# Edits to a nanobody against ribosomal protein L11 methyltransferase

The target is ribosomal protein L11 methyltransferase from Alphaproteobacteria.

Target sequence: MQFQFNSNSSVMGTENVAERIEEMVRQKLARYEERLTRVEVHVADENGSKHGADDKHCTIEARPRGGKPIGVTEKAAKVDDAARKAANTLAQRLERHFGKGEKHRHEPRPDKVL

Starting nanobody, numbered sequentially: EVQLVESGGGLVKPGGSLRLSCAASGFTFHSSNMAWFRQAPGKEREFVSAISLFGTEFYADSVKGRFTISRDNAKNSLYLQMNSLRAEDTAVYYCARARYYFDLEDFRYADYWGQGTLVTVSS

The two are predicted to dock like this:
């Protein structure tokens, strides 16, 4: 599983934030590691005029082997919280995605391309 | 203030082409998921295409192979190249910023909208 992290410069104060988020996301997605080719994480401040204090957001996109990407975005007041929410939501989506496809089907090919 | 301004709409014959543009300002464009929706008279607003901040493209089945979404982060601009236009493509086309990534096709998750640009496909 390839992992990529990026942010706008205003969100990151230190390199420790990037390492902390990568470790947390990898831990929450560990059981999917062999079924994912790539995970991308983006954190940023939201600059929208309609939003209040919860202005950090995290978007995570996971790429299943032979499937289309699954992504989530979550918002929070702090970057770590936005990332944790996003990782949790993504894990639930991946459980639904893989559980549905594996439990009730005999696939002619295990890596169906989408 | 967030602003999305569409342009490039007009009258075109069936089989023709148009390119829509959306100029964005007031937010960090390169960190945003962007979409095109359309609304024909008397119908609900429907999804056309989306592009994530990672560059992943999504298309409604009705436009796959005919429409191409793209973005230029340096110009804060979103585009829709529309080829092989049909009468059923007649609608007001809206640029939108999507709030949630996993359901970019649901207009209820868009948090900012442009005013729209009219596309008329007619003989």
């Amino acid at each position: 599983m390839q992992f990529q992290f990026n942010s706008n410069s205003s969100v990151m104060g230190t390199e420790n934030v990037a390492e902390r988020i990568e470790e947390m996301v990898r831990q929450k997605l560990a059981r999917y590691e062999e079924r994912l080719t790539r995970v991308e994480v983006h954190v940023a401040d939201e600059n929208g005029s309609k939003h209040g204090a919860d202005d950090k957001h995290c978007t995570i996109e996971a790429r299943p082997r032979g499937g289309k990407p699954i992504g989530v975005t979550e918002k929070a007041a702090k970057v770590d919280d936005a990332a944790r929410k996003a990782a949790n939501t993504l894990a639930q989506r991946l459980e639904r995605h893989f559980g549905k496809g594996e439990k009730h089907r005999h696939e002619p090919r295990p890596d169906k391309v989408l | 203030e967030v602003q999305l301004v569409e342009s490039g709409g007009g009258l075109v014959k069936p089989g023709g082409s148009l390119r829509l543009s959306c100029a964005a300002s007031g937010f960090t464009f390169h960190s945003s998921n962007m979409a095109w929706f359309r609304q024909a008279p008397g119908k609900e607003r429907e999804f056309v295409s989306a592009i994530s901040l990672f560059g992943t493209e999504f298309y409604a089945d009705s436009v796959k192979g005919r429409f191409t979404i793209s973005r230029d982060n340096a110009k804060n601009s979103l585009y829709l190249q529309m080829n092989s236009l049909r009468a059923e493509d007649t609608a007001v086309y809206y640029c939108a910023r999507a709030r949630y990534y996993f359901d970019l096709e649901d207009f209820r998750y868009a948090d900012y909208w442009g005013q729209g640009t009219l596309v008329t496909v007619s003989s």

All structures and changes in binding described here are predictions, not measurements.

## Step 1: F54G, Y101F and Y112K

Binder F54 (CDR2) rests on target E40, V41, H42, T59 and E61. In CDR3, Y101 lies against target T59, E61, G71 and V72 and hydrogen-bonds to E61, while Y112 has no lasting contact. Together, the edits hurt predicted binding, so the start remains the working design. The variant cannot be placed reliably. Losing the F54 ring or the Y101 hydroxyl could be responsible.

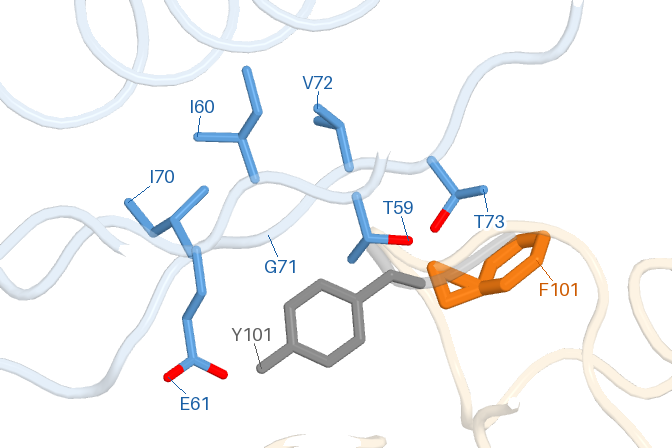
Y101F on the earlier pose, old side chain gray and new orange, with target T59, E61, G71 and V72 in blue. The close-ups each come from a single predicted structure, whose polar contacts are dashed; the text goes by what most predictions agree on, which may be fewer bonds.

## Step 2: R97G

Binder R97 (CDR3) forms a salt bridge with target E46. R97G appears to boost predicted binding greatly and enters the working design. Glycine makes no lasting contact, but the binder shifts: S52 hydrogen-bonds to target E61, T56 packs against E61, and F58 meets target P69, while S31 loses its packing against target H42. Removing the long side chain may let CDR2 settle better in this background.

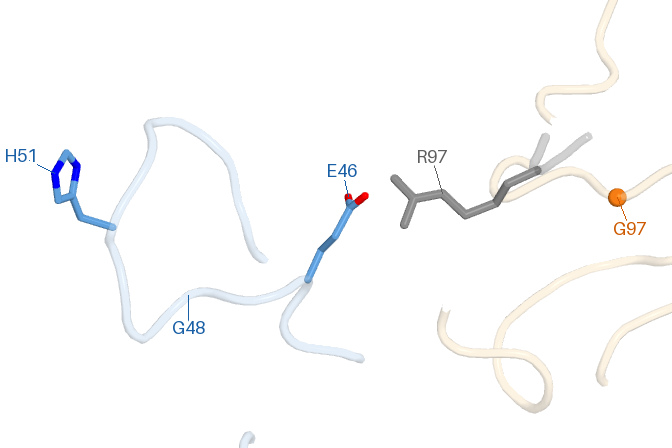
R97G with target E46, G48 and H51.

## Step 3: F102Y

Binder F102 (CDR3) grazes target G71, R93 and D111. With F102Y, predicted affinity falls far below that of the working design, and the edit is dropped. No dependable pose emerges, and such light contacts do not explain the cost of one added hydroxyl.

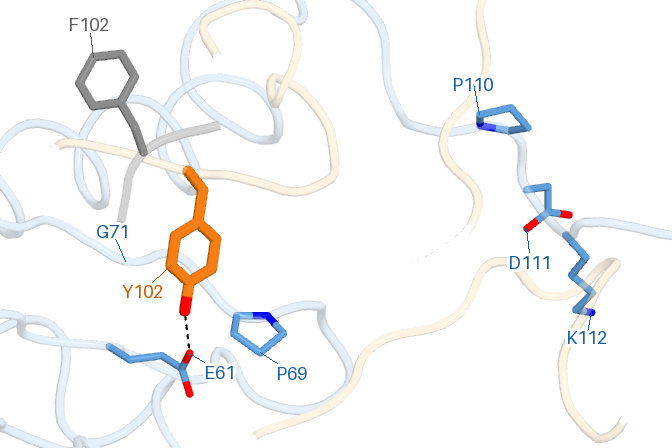
F102Y with target E61, P69, G71 and D111.

## Step 4: T56S

Binder T56 (CDR2) hydrogen-bonds to target E61 and R63 and packs against E61 and P69. When T56S is introduced, modelled binding declines sharply, so threonine stays. The pose is uncertain. Serine retains the hydroxyl, which suggests that the methyl group matters in this particular sequence.

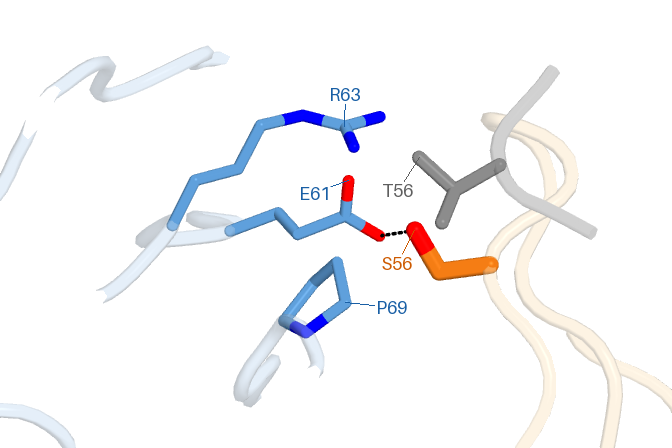
T56S with target E61, R63 and P69.

## Step 5: D103N

Binder D103 (CDR3) has no consistent target partner. The D103N variant is expected to bind far more weakly than the working design and is set aside. Its placement is unresolved. Contacts offer no explanation, although the charge might help shape the loop.

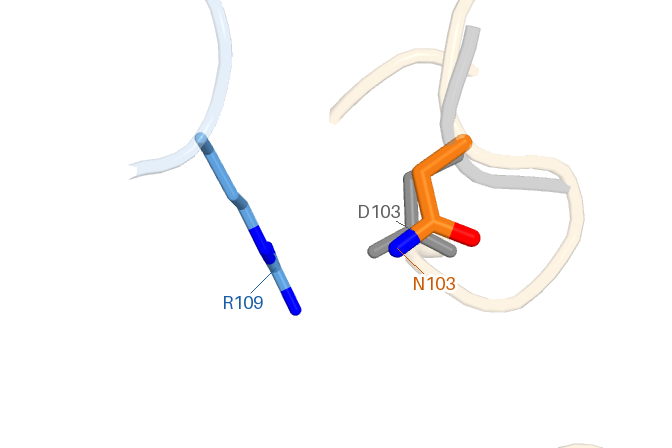
D103N on the earlier pose, with target R109.

## Step 6: D106E

Binder D106 (CDR3) also lacks a lasting target contact. With the working design as the baseline, D106E greatly lowers predicted affinity and is discarded. No reliable pose results. Since the charge is preserved, the loop may be sensitive to the extra length.

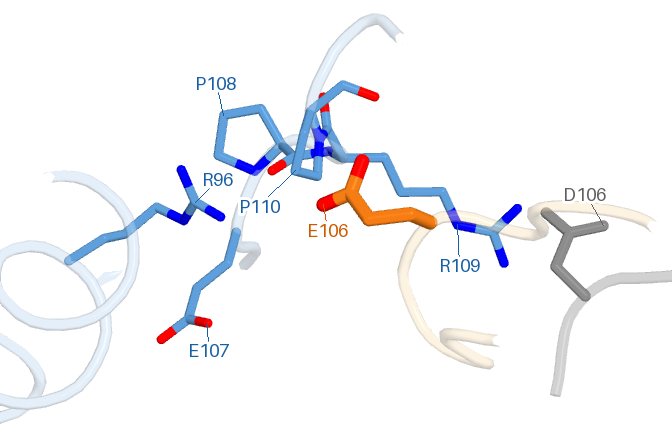
D106E on the earlier pose, with target R96, E107 and R109.

## Step 7: Y109D

Binder Y109 (CDR3) brushes target R109 and K112. Y109D severely hurts computed binding and is not kept. Aspartate forms no lasting pair with either basic residue. The binder moves, parting Y100 from target H57 and breaking the backbone hydrogen bond between Y101 and target T73, so the ring may support the CDR3 conformation.

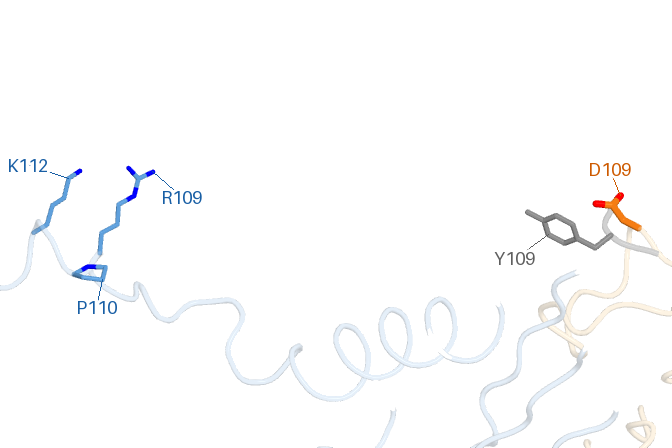
Y109D with target R109, P110 and K112.

## Step 8: S31D, F54Y and F102Q

Binder S31 (CDR1) hydrogen-bonds to target H42, F54 covers the strands around H42, and F102 makes only glancing contacts. The combination appears to compromise predicted binding severely and is dropped. It yields no dependable pose. Added charge or polarity near target E40 and H42 may be unfavorable, but no edit is isolated.

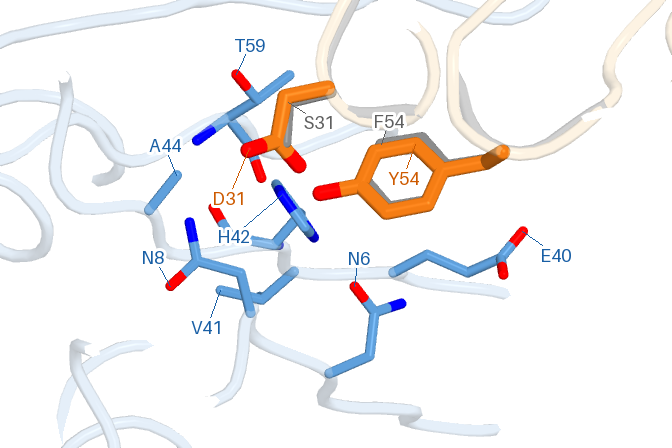
F54Y and S31D on the earlier pose, with target E40, V41, H42 and T59.

## Step 9: F54E, R99H and F102M

Binder F54 touches target E40 and E61, R99 (CDR3) now forms a salt bridge with target E46, and F102 skims the surface. Relative to the working design, the three edits leave predicted affinity much lower, and none is retained. The pose is unresolved. A glutamate between two target acids would plausibly be repelled, and histidine may forfeit the salt bridge.

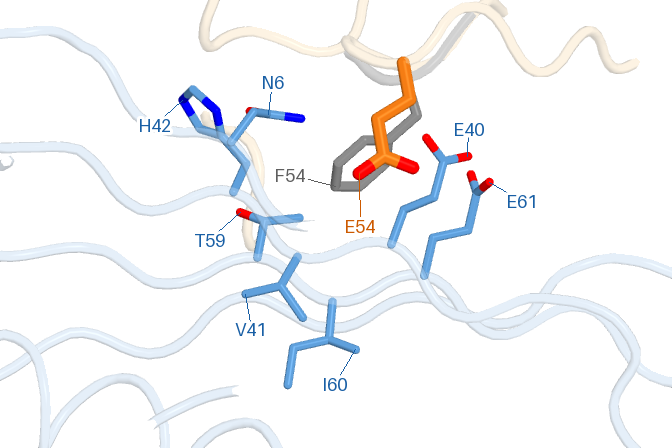
F54E on the earlier pose, with target E40, H42, T59 and E61.

## Step 10: H30S, T56S and F102Y

Binder H30 (CDR1) has no lasting contact, T56 engages target E61, R63 and P69, and F102 grazes target G71, R93 and D111. When all three edits are introduced, predicted binding improves, and the variant becomes the working design.

S56 keeps both hydrogen bonds and the P69 contact but no longer packs against E61. Neither S30 nor Y102 touches the target consistently. T56S and F102Y each score far worse alone, so their effects seem to depend on context, and the contacts do not explain the joint gain.

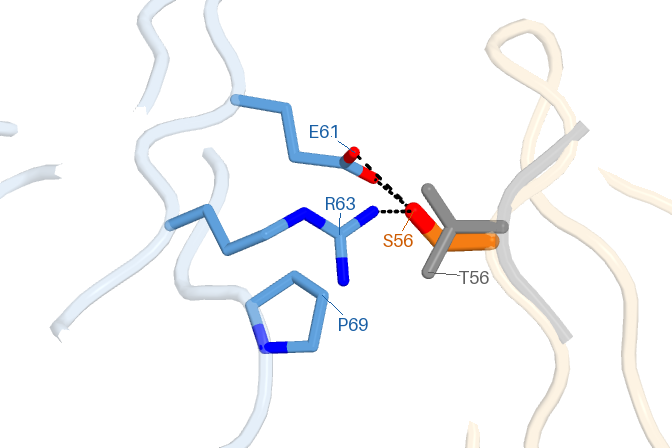
T56S with target E61, R63 and P69.

## Step 11: R99P

Binder R99 pairs with target E46. For R99P, expected binding is far weaker than the working design's, so arginine stays. Proline only grazes target T73, and in the shifted pose Y101 loses its packing against target T59, E61 and V72. Besides removing the charge, proline probably distorts the loop backbone.

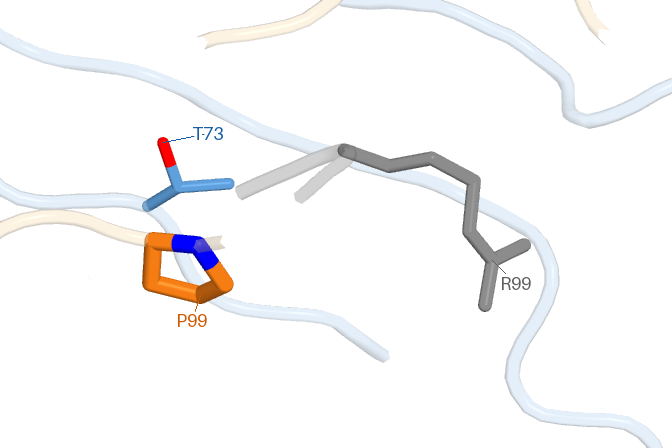
R99P with target T73, the old binder laid onto the new pose.

## Step 12: G97R

Binder G97 has no consistent target partner. Restoring arginine keeps predicted affinity near baseline, and the working design retains glycine. R97 does not regain its salt bridge. Elsewhere, R99 packs against target E46, and the backbones of Y101 and Y102 hydrogen-bond to target V72 and R93, respectively. The advantage of glycine apparently depends on the surrounding sequence.

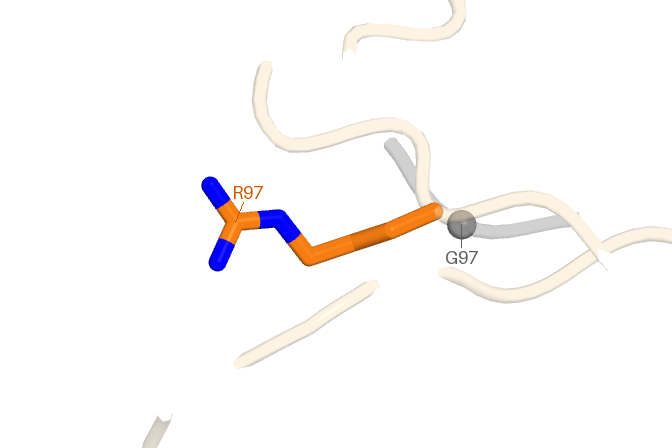
G97R, with no target residue close enough to draw.

## Step 13: A110Y

Binder A110 (CDR3) makes no lasting target contact. A110Y helps predicted binding and joins the working design. Tyrosine finds no steady partner either, but the pose shifts and the Y102 backbone hydrogen-bonds to target R93. The benefit is probably indirect, perhaps through the larger side chain bracing CDR3.

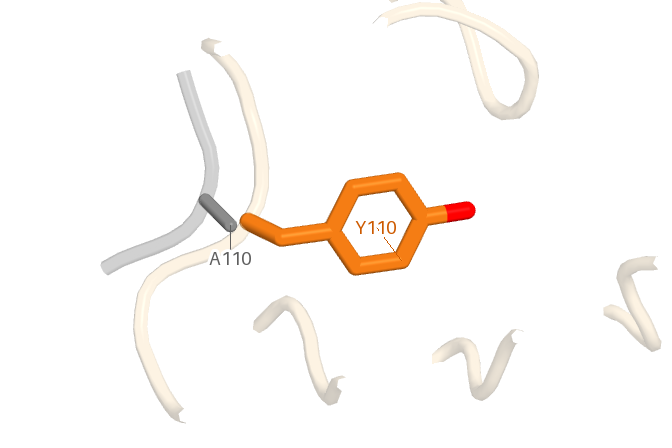
A110Y, with no target residue close enough to draw.

## Step 14: S31N, S52T and Y100V

Binder S31 and S52 (CDR2) hydrogen-bond to target H42 and E61, respectively, and Y100 (CDR3) lies against target H57, T73 and K75. The edits appear neutral in the prediction and are not carried forward. Both hydrogen bonds survive, while V100 keeps only T73. New packing of N31, L53 and F58 against target H42, T59 and K68, respectively, may offset that loss.

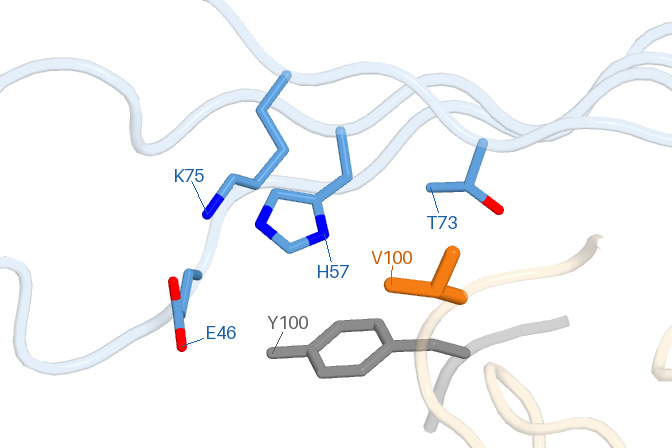
Y100V with target E46, H57, T73 and K75.

## Step 15: L53Y

Binder L53 (CDR2) rests against target H42. With L53Y, modelled affinity is greatly lowered, so leucine stays. Tyrosine preserves the packing and even adds a hydrogen bond to H42, so the contacts do not explain the result. The ring may be too bulky here.

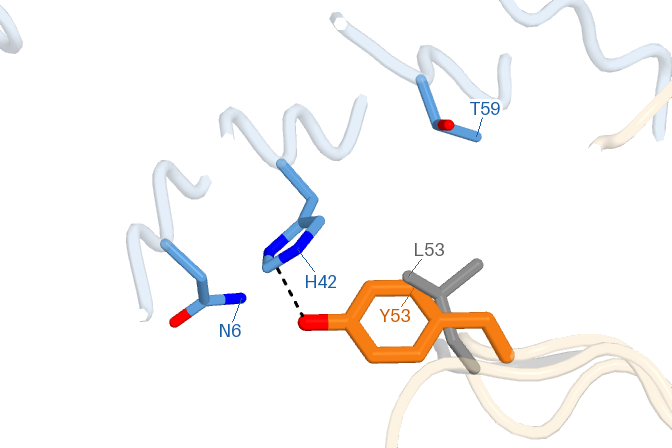
L53Y with target N6, H42 and T59.

## Step 16: L53H, S56H and Y101M

Binder L53 touches target H42, S56 hydrogen-bonds to target E61 and R63, and Y101 spans the strands, bonding to target E61 and, through its backbone, T73. When these edits are introduced, predicted binding declines steeply, and the working design is unchanged. The variant has no reliable pose. Losing two hydroxyls directed at E61 is a plausible cause, though the edits cannot be separated.

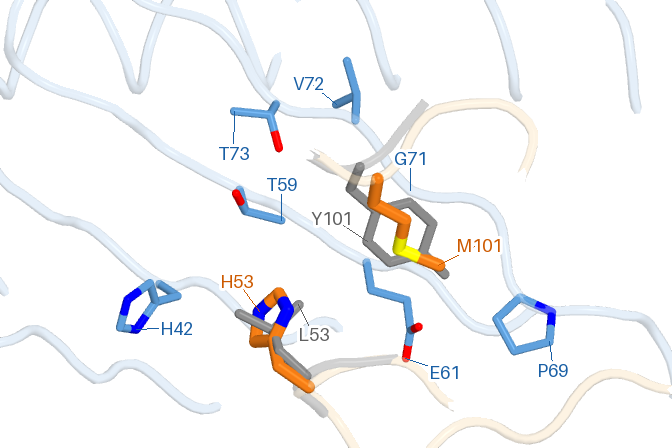
Y101M and L53H on the earlier pose, with target H42, T59, E61 and T73.

## Step 17: Y100F

Binder Y100 contacts target H57, T73 and K75. Y100F is expected to bind on par with the working design, which keeps tyrosine. Phenylalanine preserves the same contacts, suggesting that the hydroxyl contributes little.

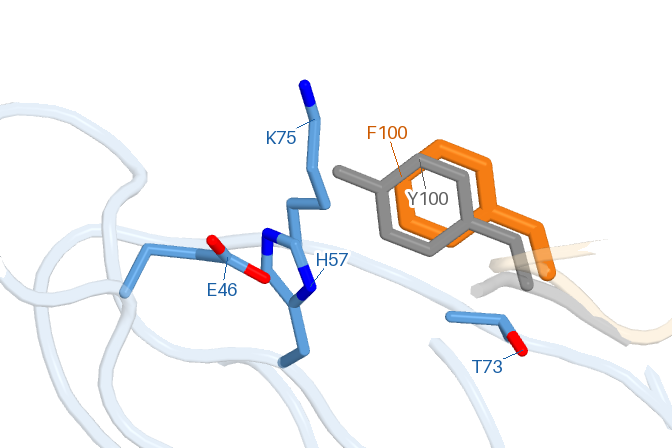
Y100F with target E46, H57, T73 and K75.

## Step 18: F54L

Binder F54 covers target E40, V41, H42, T59 and E61. Against the working design, F54L lowers predicted affinity and is dropped. Leucine reaches only E40 and E61. Binder L53 and R108 gain packing against target T59 and L114, respectively, and Y100 hydrogen-bonds to target K75, but these apparently cannot replace the broad, flat ring.

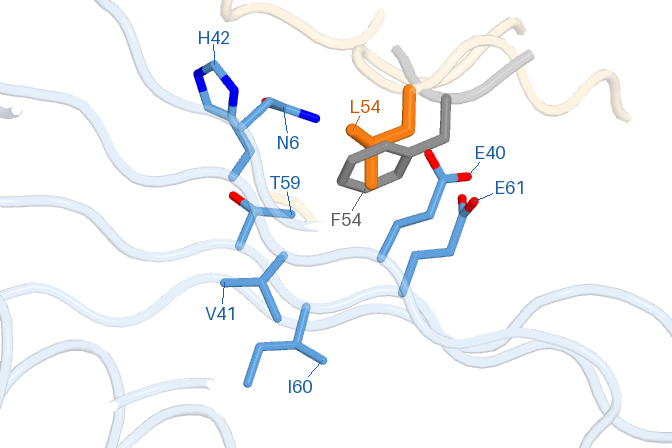
F54L with target E40, V41, H42, T59 and E61.

## The design with H30S, T56S, R97G, F102Y and A110Y

The best design comes from step 13 and is predicted to bind far better than the start, with a confidently modelled interface.

Final sequence: EVQLVESGGGLVKPGGSLRLSCAASGFTFSSSNMAWFRQAPGKEREFVSAISLFGSEFYADSVKGRFTISRDNAKNSLYLQMNSLRAEDTAVYYCAGARYYYDLEDFRYYDYWGQGTLVTVSS

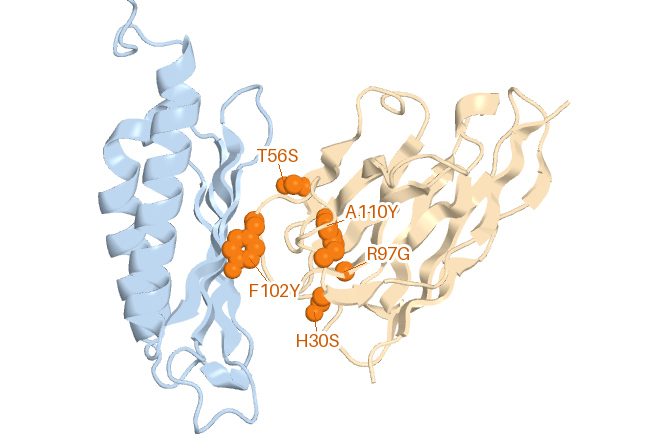
The final complex, target pale blue and binder pale orange, with side chains that differ from the start as orange spheres.

The predictions favor aromatic rings at binder F54 and Y101, lying across the target's strands, and hydroxyls at S52, S56 and Y101 around target E61. Target H42 is suited by a small polar residue at binder position 31 and by leucine rather than tyrosine at 53, while position 100 accepts tyrosine or phenylalanine. Backbone hydrogen bonds from Y101 and Y102 to target T73 and R93, F58 against target P69, and a salt bridge from E105 to target K68 complete the interface.

The predictions disfavor shrinking binder F54, placing proline at 99, and the edits tried at D103, D106 and Y109, although those three scarcely meet the target. They favor tyrosine at 110, probably as loop support, whereas the preferred residues at 56, 97 and 102 depend on the rest of the binder and are best judged in combination.